# Recognition of a Helical Surface by a Minibinder

An isoleucine sits at the center of this site on the coil containing protein from Bacillaceae, where the binder's methionine and aromatic side chains converge on it. The binder is a helical miniprotein of 76 residues.

Target sequence: MYKKITLANIERNNRCQLTDEQFKDVRKEIEYAIDGLNKGIEEGRDYFLDSYMRGYDCELIGMKRICSSIGISIFVNKEE

Starting binder: MTKEEMKEAMLKGYLKTVKSTARVTIELIMEEYGLPEDEATELFKEMLAKGLLKVFETVVKRVGPFYQRIARIIDQ

Here is the predicted structure of the unmutated complex.
Amino acid sequence: MYKKITLANIERNNRCQLTDEQFKDVRKEIEYAIDGLNKGIEEGRDYFLDSYMRGYDCELIGMKRICSSIGISIFVNKEE
Amino acid sequence: MTKEEMKEAMLKGYLKTVKSTARVTIELIMEEYGLPEDEATELFKEMLAKGLLKVFETVVKRVGPFYQRIARIIDQ
């Protein structure tokens, strides 16, 4: 089970109409969110929807889906 | 995409997350209580109204504010 999530990359596609400044702010929000997930893992606040579905994976998928809808792809490394 | 189109697309993405998490929760209710889908869905709604779906609520409480903060950045 992974113990840390590292932001590997954030990419914009051609359909993303954010300014460079807005994209910089979105990157900061993504970094903040990932730091929050890592703090929860470190502090033992993991939770599971069922025996194998980690709650933090569902949160990460949700954030990825939101960003993907506006042309931003989030790539992470899950470190054991 | 205009600002409004981006916000609409993100809302759809957020709602898709809520729906998929609700579906997993309903499936767990079906299994745990031995209920068909329609009865499990009604129990899900009752439990949601009573604040008894802690895991579902945790996912929504984390992803929702993220959506809102990105939407605010788009408005800048």

The structures and binding changes described here are all computed, not measured. The central isoleucine is the target's Ile66, part of a nonpolar patch bordered by charged residues, and the binder meets this surface with helices 1 and 3. Each step makes one or two swaps in the template, the best binder so far, and is judged against it.

## 1. Tyr14→Arg/Val59→Ala

Tyr14, on helix 1, rests against the target's Ile66, and Val59, on helix 3, against its Tyr47. The variant shows poorer predicted binding and is set aside. Arg14 still reaches Ile66, but Ala59 leaves Tyr47 and only grazes the target's Cys58. Either lost packing or a charge beside nonpolar surface could be responsible.

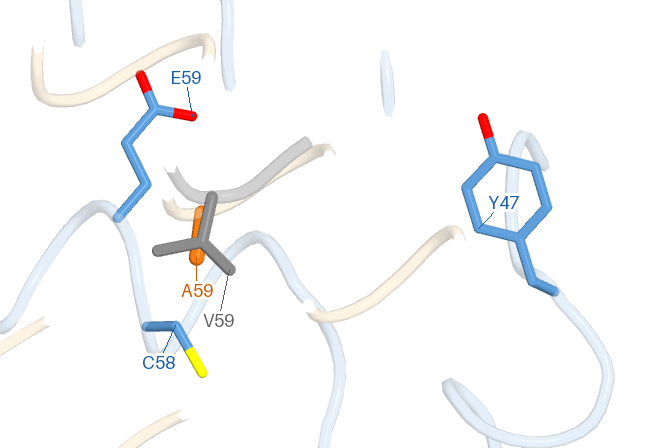
Val59→Ala near the target's Tyr47, Cys58 and Glu59, with the old side chain gray, the new one orange and target residues blue. Only one of the repeated predictions is pictured each time, with dashes for its possible hydrogen bonds; the description keeps to bonds found in a majority of the models.

## 2. Phe66→Gly

The binder's Phe66, on helix 3, nestles among the target's Ile30, Ala33, Met63, Ile66 and Cys67. Taken on its own, the swap is predicted to disfavor binding strongly, and the template stands. The variant cannot be placed reliably on the target. Glycine probably leaves a hydrophobic pocket empty and may also loosen the helix.

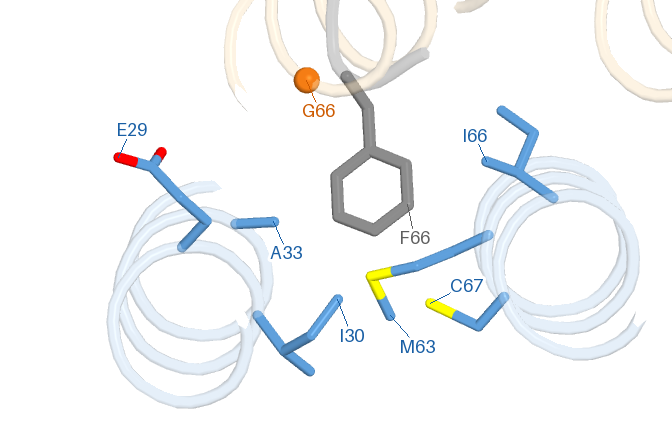
Phe66→Gly among the target's Ile30, Ala33, Met63, Ile66 and Cys67.

## 3. Met1→Pro/Arg69→Asp

Met1, at the binder's tip, brushes the target's Arg15, Gln17 and Ser69, while Arg69 on helix 3 forms a salt bridge with its Glu29. Modelled against the target, the variant suffers a large loss in affinity and is dropped. Pro1 lies against Gln17, and Asp69 puts a negative charge beside Glu29. Turning attraction into repulsion is the likelier cause, although the swaps are not tested separately.

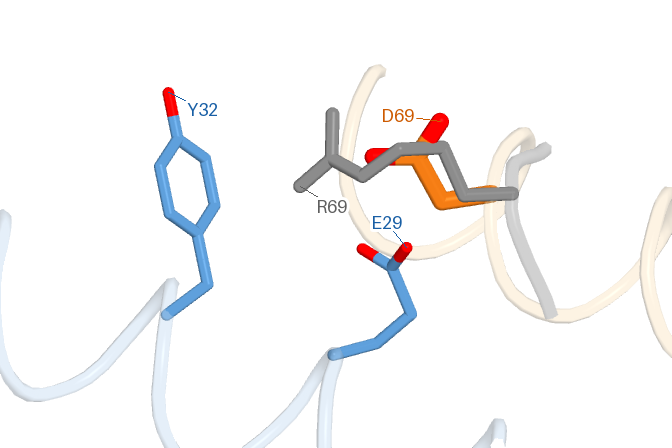
Arg69→Asp beside the target's Glu29 and Tyr32.

## 4. Met6→Arg/Leu28→Trp

Both positions lie on helix 1, where Met6 covers the target's Leu18 and Ile70 and Leu28 touches its Asp50. Once the pair is introduced, the design is expected to bind much more weakly, so neither swap is kept. Arg6 turns to the target's Gln17, Trp28 finds no lasting partner, and the binder's Thr17 loses its hydrogen bond to the target's Arg65. An uncovered nonpolar patch and an ill-fitting ring may both contribute.

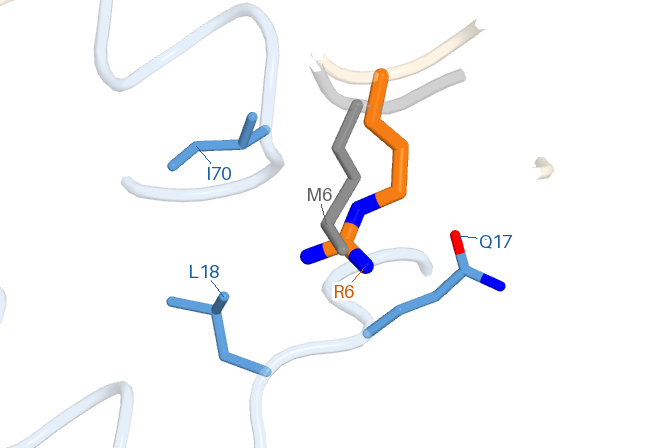
Met6→Arg near the target's Gln17, Leu18 and Ile70.

## 5. Met10→Thr/Ile73→Ser

Met10, on helix 1, lies across the target's Ile66 and Ile70, with a backbone hydrogen bond to its Ser69. Ile73, on helix 3, contacts the target's Gln22, Asp25 and Val26, with a backbone hydrogen bond to Gln22. The takeaway is that predicted binding deteriorates sharply, and the template stays. Thr10 scarcely reaches the former partners, and Ser73 retains only Asp25. Both replacements seem too short and polar to cover these surfaces, though their shares of the loss are unknown.

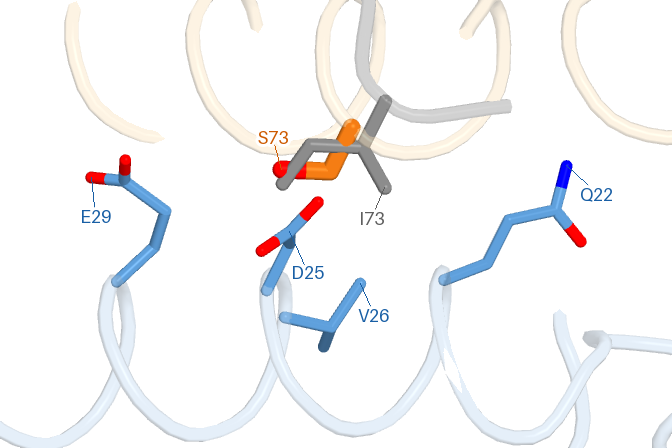
Ile73→Ser with the target's Gln22, Asp25, Val26 and Glu29.

## 6. Gln76→Arg

Gln76, the binder's last residue, makes a backbone hydrogen bond to the target's Gln22. The variant shows better predicted binding and becomes the template. Arg76 trades that bond for a salt bridge with the target's Asp25, a plausible source of the gain. Distant contacts shift too and may contribute: the binder's Leu28 meets the target's Arg54, and the binder's Glu32 and Tyr33 meet the target's Leu49.

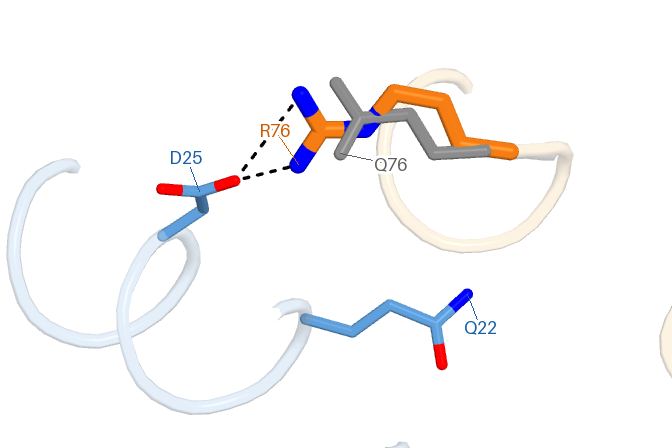
Gln76→Arg beside the target's Gln22 and Asp25.

## 7. Tyr14→Glu

In the new template, Tyr14 only skims the target's Ile66. By itself, the swap is computed to disfavor binding heavily, and tyrosine is retained. Glu14 settles against Ile66, while the recently gained contacts with the target's Arg54 and Leu49 disappear. Placing a carboxylate against a hydrocarbon side chain is probably costly, because the charge gives up water without gaining a partner.

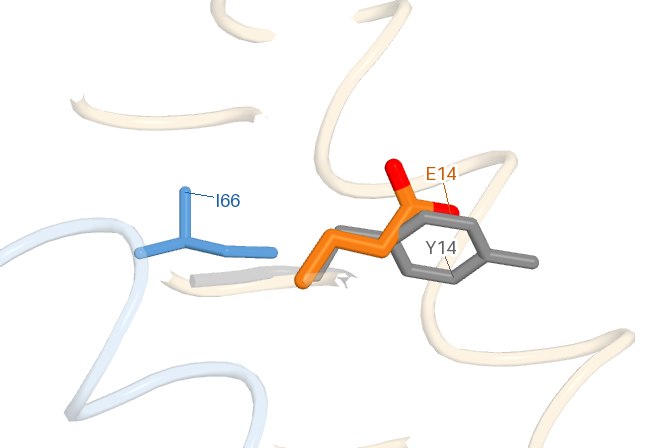
Tyr14→Glu next to the target's Ile66.

## 8. Arg76→Asn

The terminal Arg76 pairs with the target's Asp25. Assessed against the target, the variant has a large predicted loss in affinity and is discarded. Asn76 makes only glancing contact with the target's Gln22, and the distant contacts with its Arg54 and Leu49 from binder positions 28, 32 and 33 lapse. Together with step 6, this suggests that a long, positive side chain suits this position better than a neutral amide.

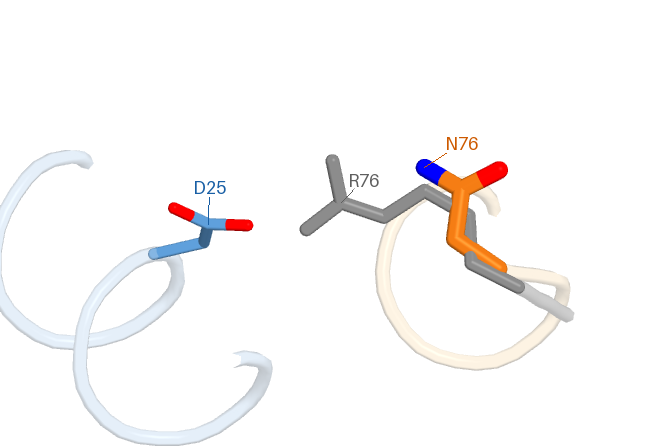
Arg76→Asn near the target's Asp25.

## 9. Ile74→Asn

Ile74, near the end of helix 3, hydrogen-bonds through its backbone to the target's Gln22. With asparagine in place, the design becomes a far weaker binder in the prediction, and the template is unchanged. No dependable bound arrangement emerges. A backbone bond does not explain such sensitivity to the side chain, so isoleucine may help seat the end of the helix through nonpolar packing.

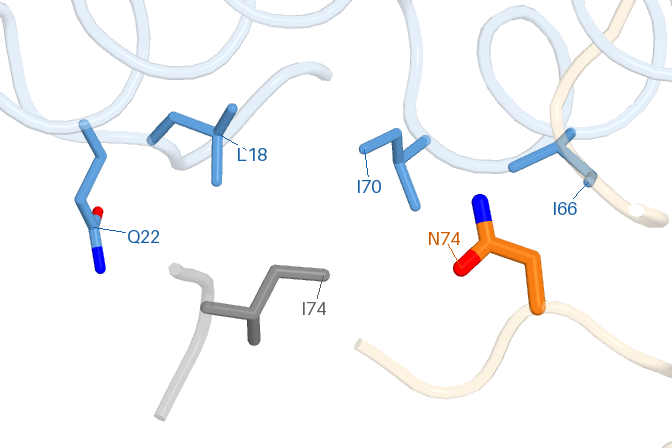
Ile74→Asn, with the variant laid onto the earlier design's pose, near the target's Leu18, Gln22, Ile66 and Ile70.

## 10. Met6→Lys

Met6, early in helix 1, now leans on the target's Ile70. The verdict is that computed binding deteriorates greatly, so methionine stays. Lys6 leaves Ile70 for the target's Gln17 and hydrogen-bonds to its backbone. Arginine moves to the same partner in step 4, which suggests that a polar contact here does not repay the loss of hydrophobic cover.

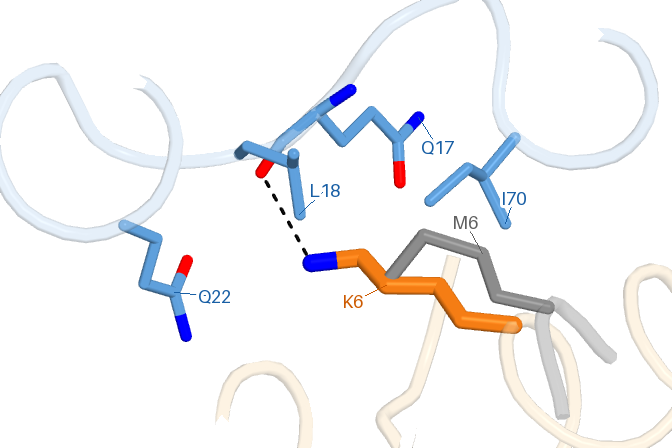
Met6→Lys with the target's Gln17, Leu18, Gln22 and Ile70.

## 11. Lys54→Phe

Lys54, on helix 3, lies against the target's Tyr47. The variant shows essentially unchanged predicted binding and is not adopted. Phe54 touches the same tyrosine. Apparently either lysine's hydrocarbon stem or an aromatic ring can supply this contact.

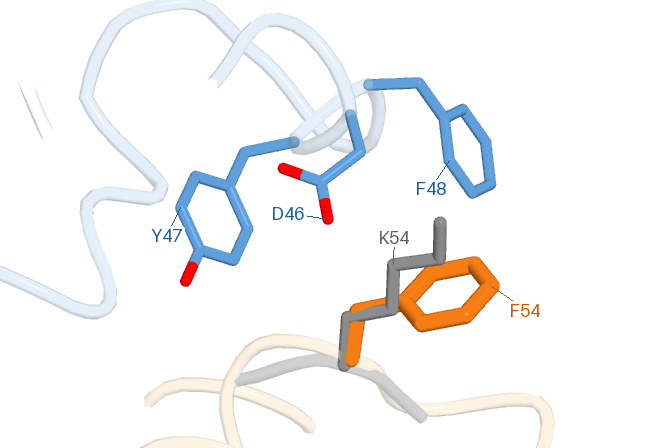
Lys54→Phe beside the target's Asp46, Tyr47 and Phe48.

## 12. Tyr14→Arg/Thr25→Ser

On helix 1, Tyr14 lightly contacts the target's Ile66, and Thr25 has no consistent target partner. Taken together, the swaps are predicted to disfavor binding strongly and are rejected. Arg14 presses on Ile66, Ser25 grazes the target's Leu49, and the binder's Thr17 loses its bond to the target's Arg65. Every variant with a charge at position 14 has fared worse, hinting that charge is unwelcome there, although Ser25 may share the blame.

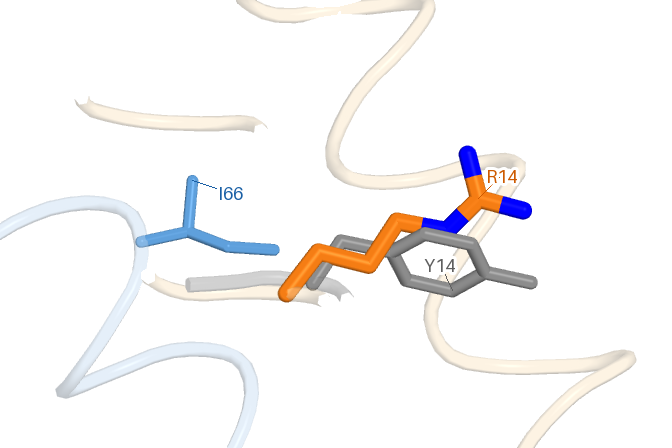
Tyr14→Arg next to the target's Ile66.

## 13. Leu52→Phe/Arg69→Gln

Leu52, in a binder loop, brushes the target's Phe48, and Arg69 holds its salt bridge with the target's Glu29. Modelled against the target, the variant loses a great deal of affinity, and the template remains. Its placement is too uncertain for contacts to be read. Glutamine cannot form the salt bridge, a reason consistent with step 3, but the bulkier loop residue could also matter.

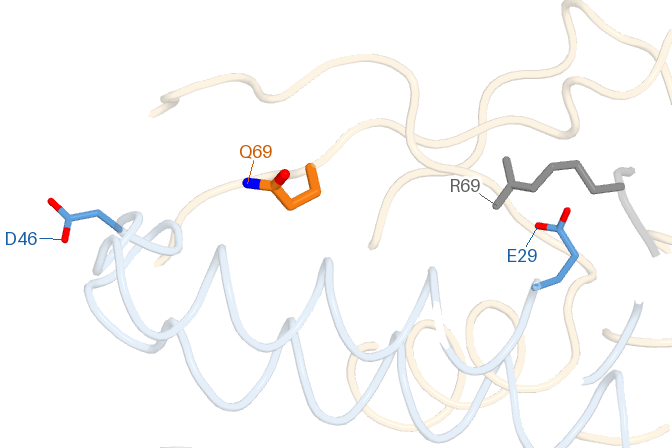
Arg69→Gln, with the variant laid onto the earlier design's pose, shown with the target's Glu29 and Asp46.

## 14. Leu28→Ile/Ile74→Val

Leu28 on helix 1 rests on the target's Arg54, and Ile74 on helix 3 makes its backbone bond to the target's Gln22. Once these swaps are made, the design is expected to be a much weaker binder and is passed over. No convincing complex forms in the prediction. Step 9 suggests that position 74 is sensitive, perhaps even to losing one methyl group, but this pair does not isolate it.

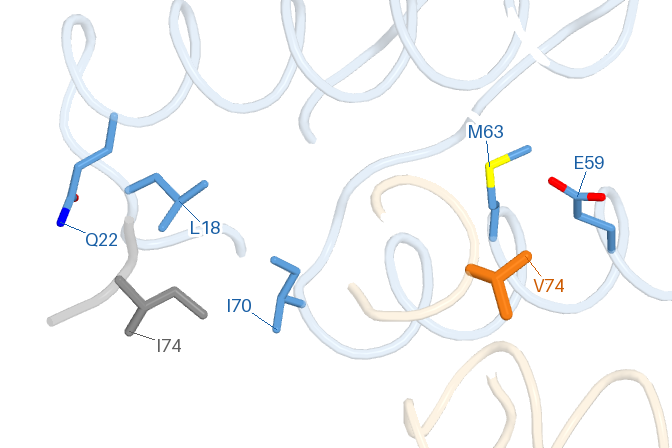
Ile74→Val, with the variant laid onto the earlier design's pose, shown with the target's Leu18, Gln22, Met63 and Ile70.

## 15. Leu28→Met/Leu53→Val

Leu28 contacts the target's Arg54, while the loop residue Leu53 sits against its Phe48. The upshot is that predicted binding deteriorates steeply, and both leucines stay. Neither new side chain keeps a stable hold on the target, and the binder's Met47 also parts from Phe48. Either swap could have loosened this end of the interface.

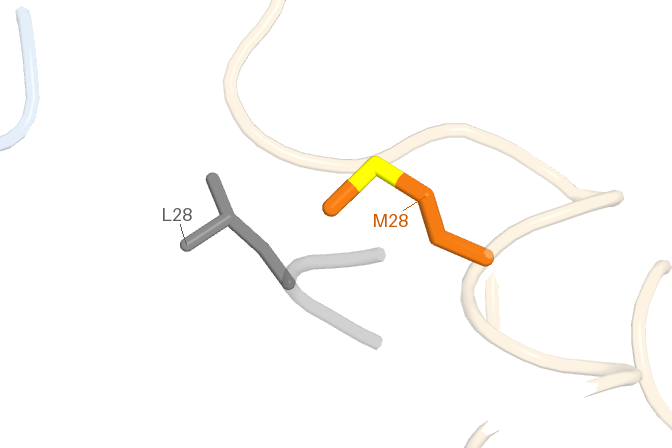
Leu28→Met, with the old binder laid onto the new pose and no target residue close enough to be drawn.

## 16. Gly13→Ala/Leu28→Ile

On helix 1, Gly13 hardly reaches the target's Arg65 and Ile66, and Leu28 lies on its Arg54. The variant shows better predicted binding and becomes the template. Ala13 now fits against Arg65 and Ile66, Ile28 touches the target's Ser51 as well as Arg54, and the binder's Glu31 gains a salt bridge with Arg54. Alanine plausibly fills a small gap and steadies the helix, but neither swap can be credited alone. The presence of Ile28 here strengthens the suspicion against Val74 in step 14.

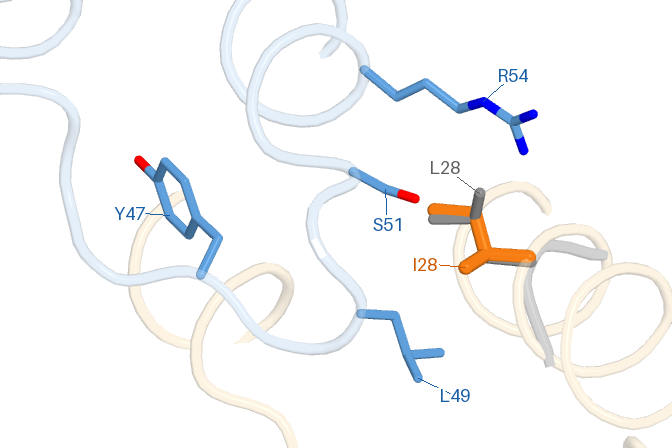
Leu28→Ile near the target's Tyr47, Leu49, Ser51 and Arg54.

## 17. Arg62→Glu/Pro65→Asp

On helix 3, Arg62 forms a salt bridge with the target's Glu59 and a hydrogen bond to the backbone of its Gly36. Pro65 has no regular target contact. Taken as a pair, the swaps are predicted to favor binding, and both are kept. Glu62 sits near the like-charged Glu59 and Asp65 finds no partner, so the local contacts do not explain the gain. Replacing proline may regularize the helix. Elsewhere, the binder's Ser20 gains a hydrogen bond to the target's Arg65, and the binder's Ile70 regains contact with the target's Glu29.

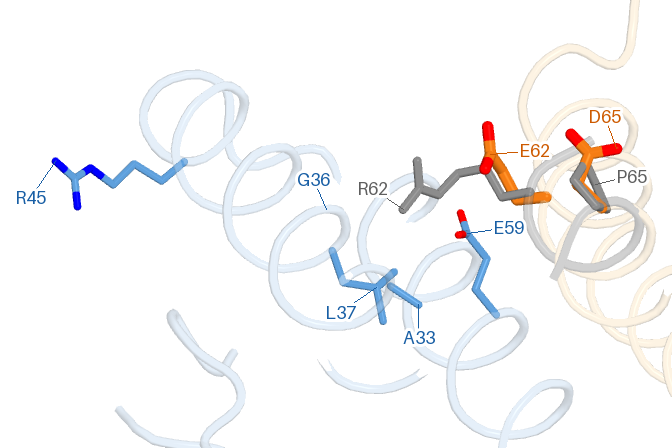
Arg62→Glu/Pro65→Asp with the target's Ala33, Gly36, Leu37, Arg45 and Glu59.

## The resulting design and its site

The best design carries Gly13→Ala/Leu28→Ile/Arg62→Glu/Pro65→Asp/Gln76→Arg. It is predicted to bind far better than the starting binder, with a confidently modelled interface.

Final binder: MTKEEMKEAMLKAYLKTVKSTARVTIEIIMEEYGLPEDEATELFKEMLAKGLLKVFETVVKEVGDFYQRIARIIDR

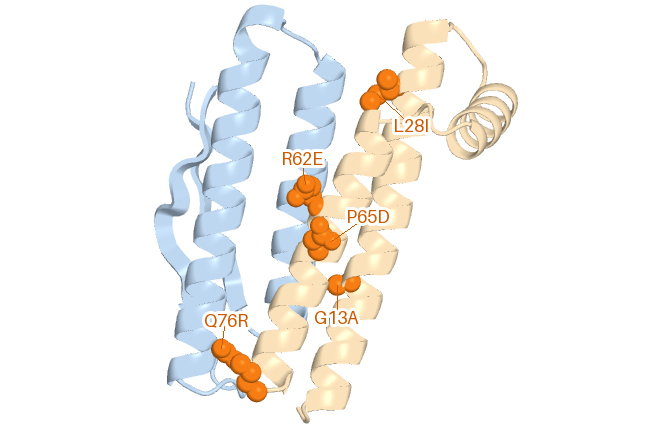
The whole final complex, with the target pale blue, the binder pale orange and the side chains that differ from the start as orange spheres.

The predictions favor a binder that covers the target's nonpolar surface. On helix 3, Phe66 fills the pocket around the target's Ile30, Met63 and Ile66, Ile73 covers its Val26, and position 74 does best as isoleucine. On helix 1, Met6 and Met10 cover the target's Ile70, the small Ala13 fits against its Ile66, and Ile28 reaches its Ser51 and Arg54.

Around this core, the predictions mostly favor complementary polar groups. The binder's Arg69 and Arg76 pair with the target's Glu29 and Asp25, the binder's Glu27 and Glu31 with the target's Arg54, and the binder's Thr17 and Ser20 with the target's Arg65. The binder's Glu62 is an exception, supported only in combination with Asp65. The predictions argue against positive charge at binder position 6, either charge at 14, smaller or polar replacements for the core hydrophobic residues, and giving up the arginines that face the target's acidic helix.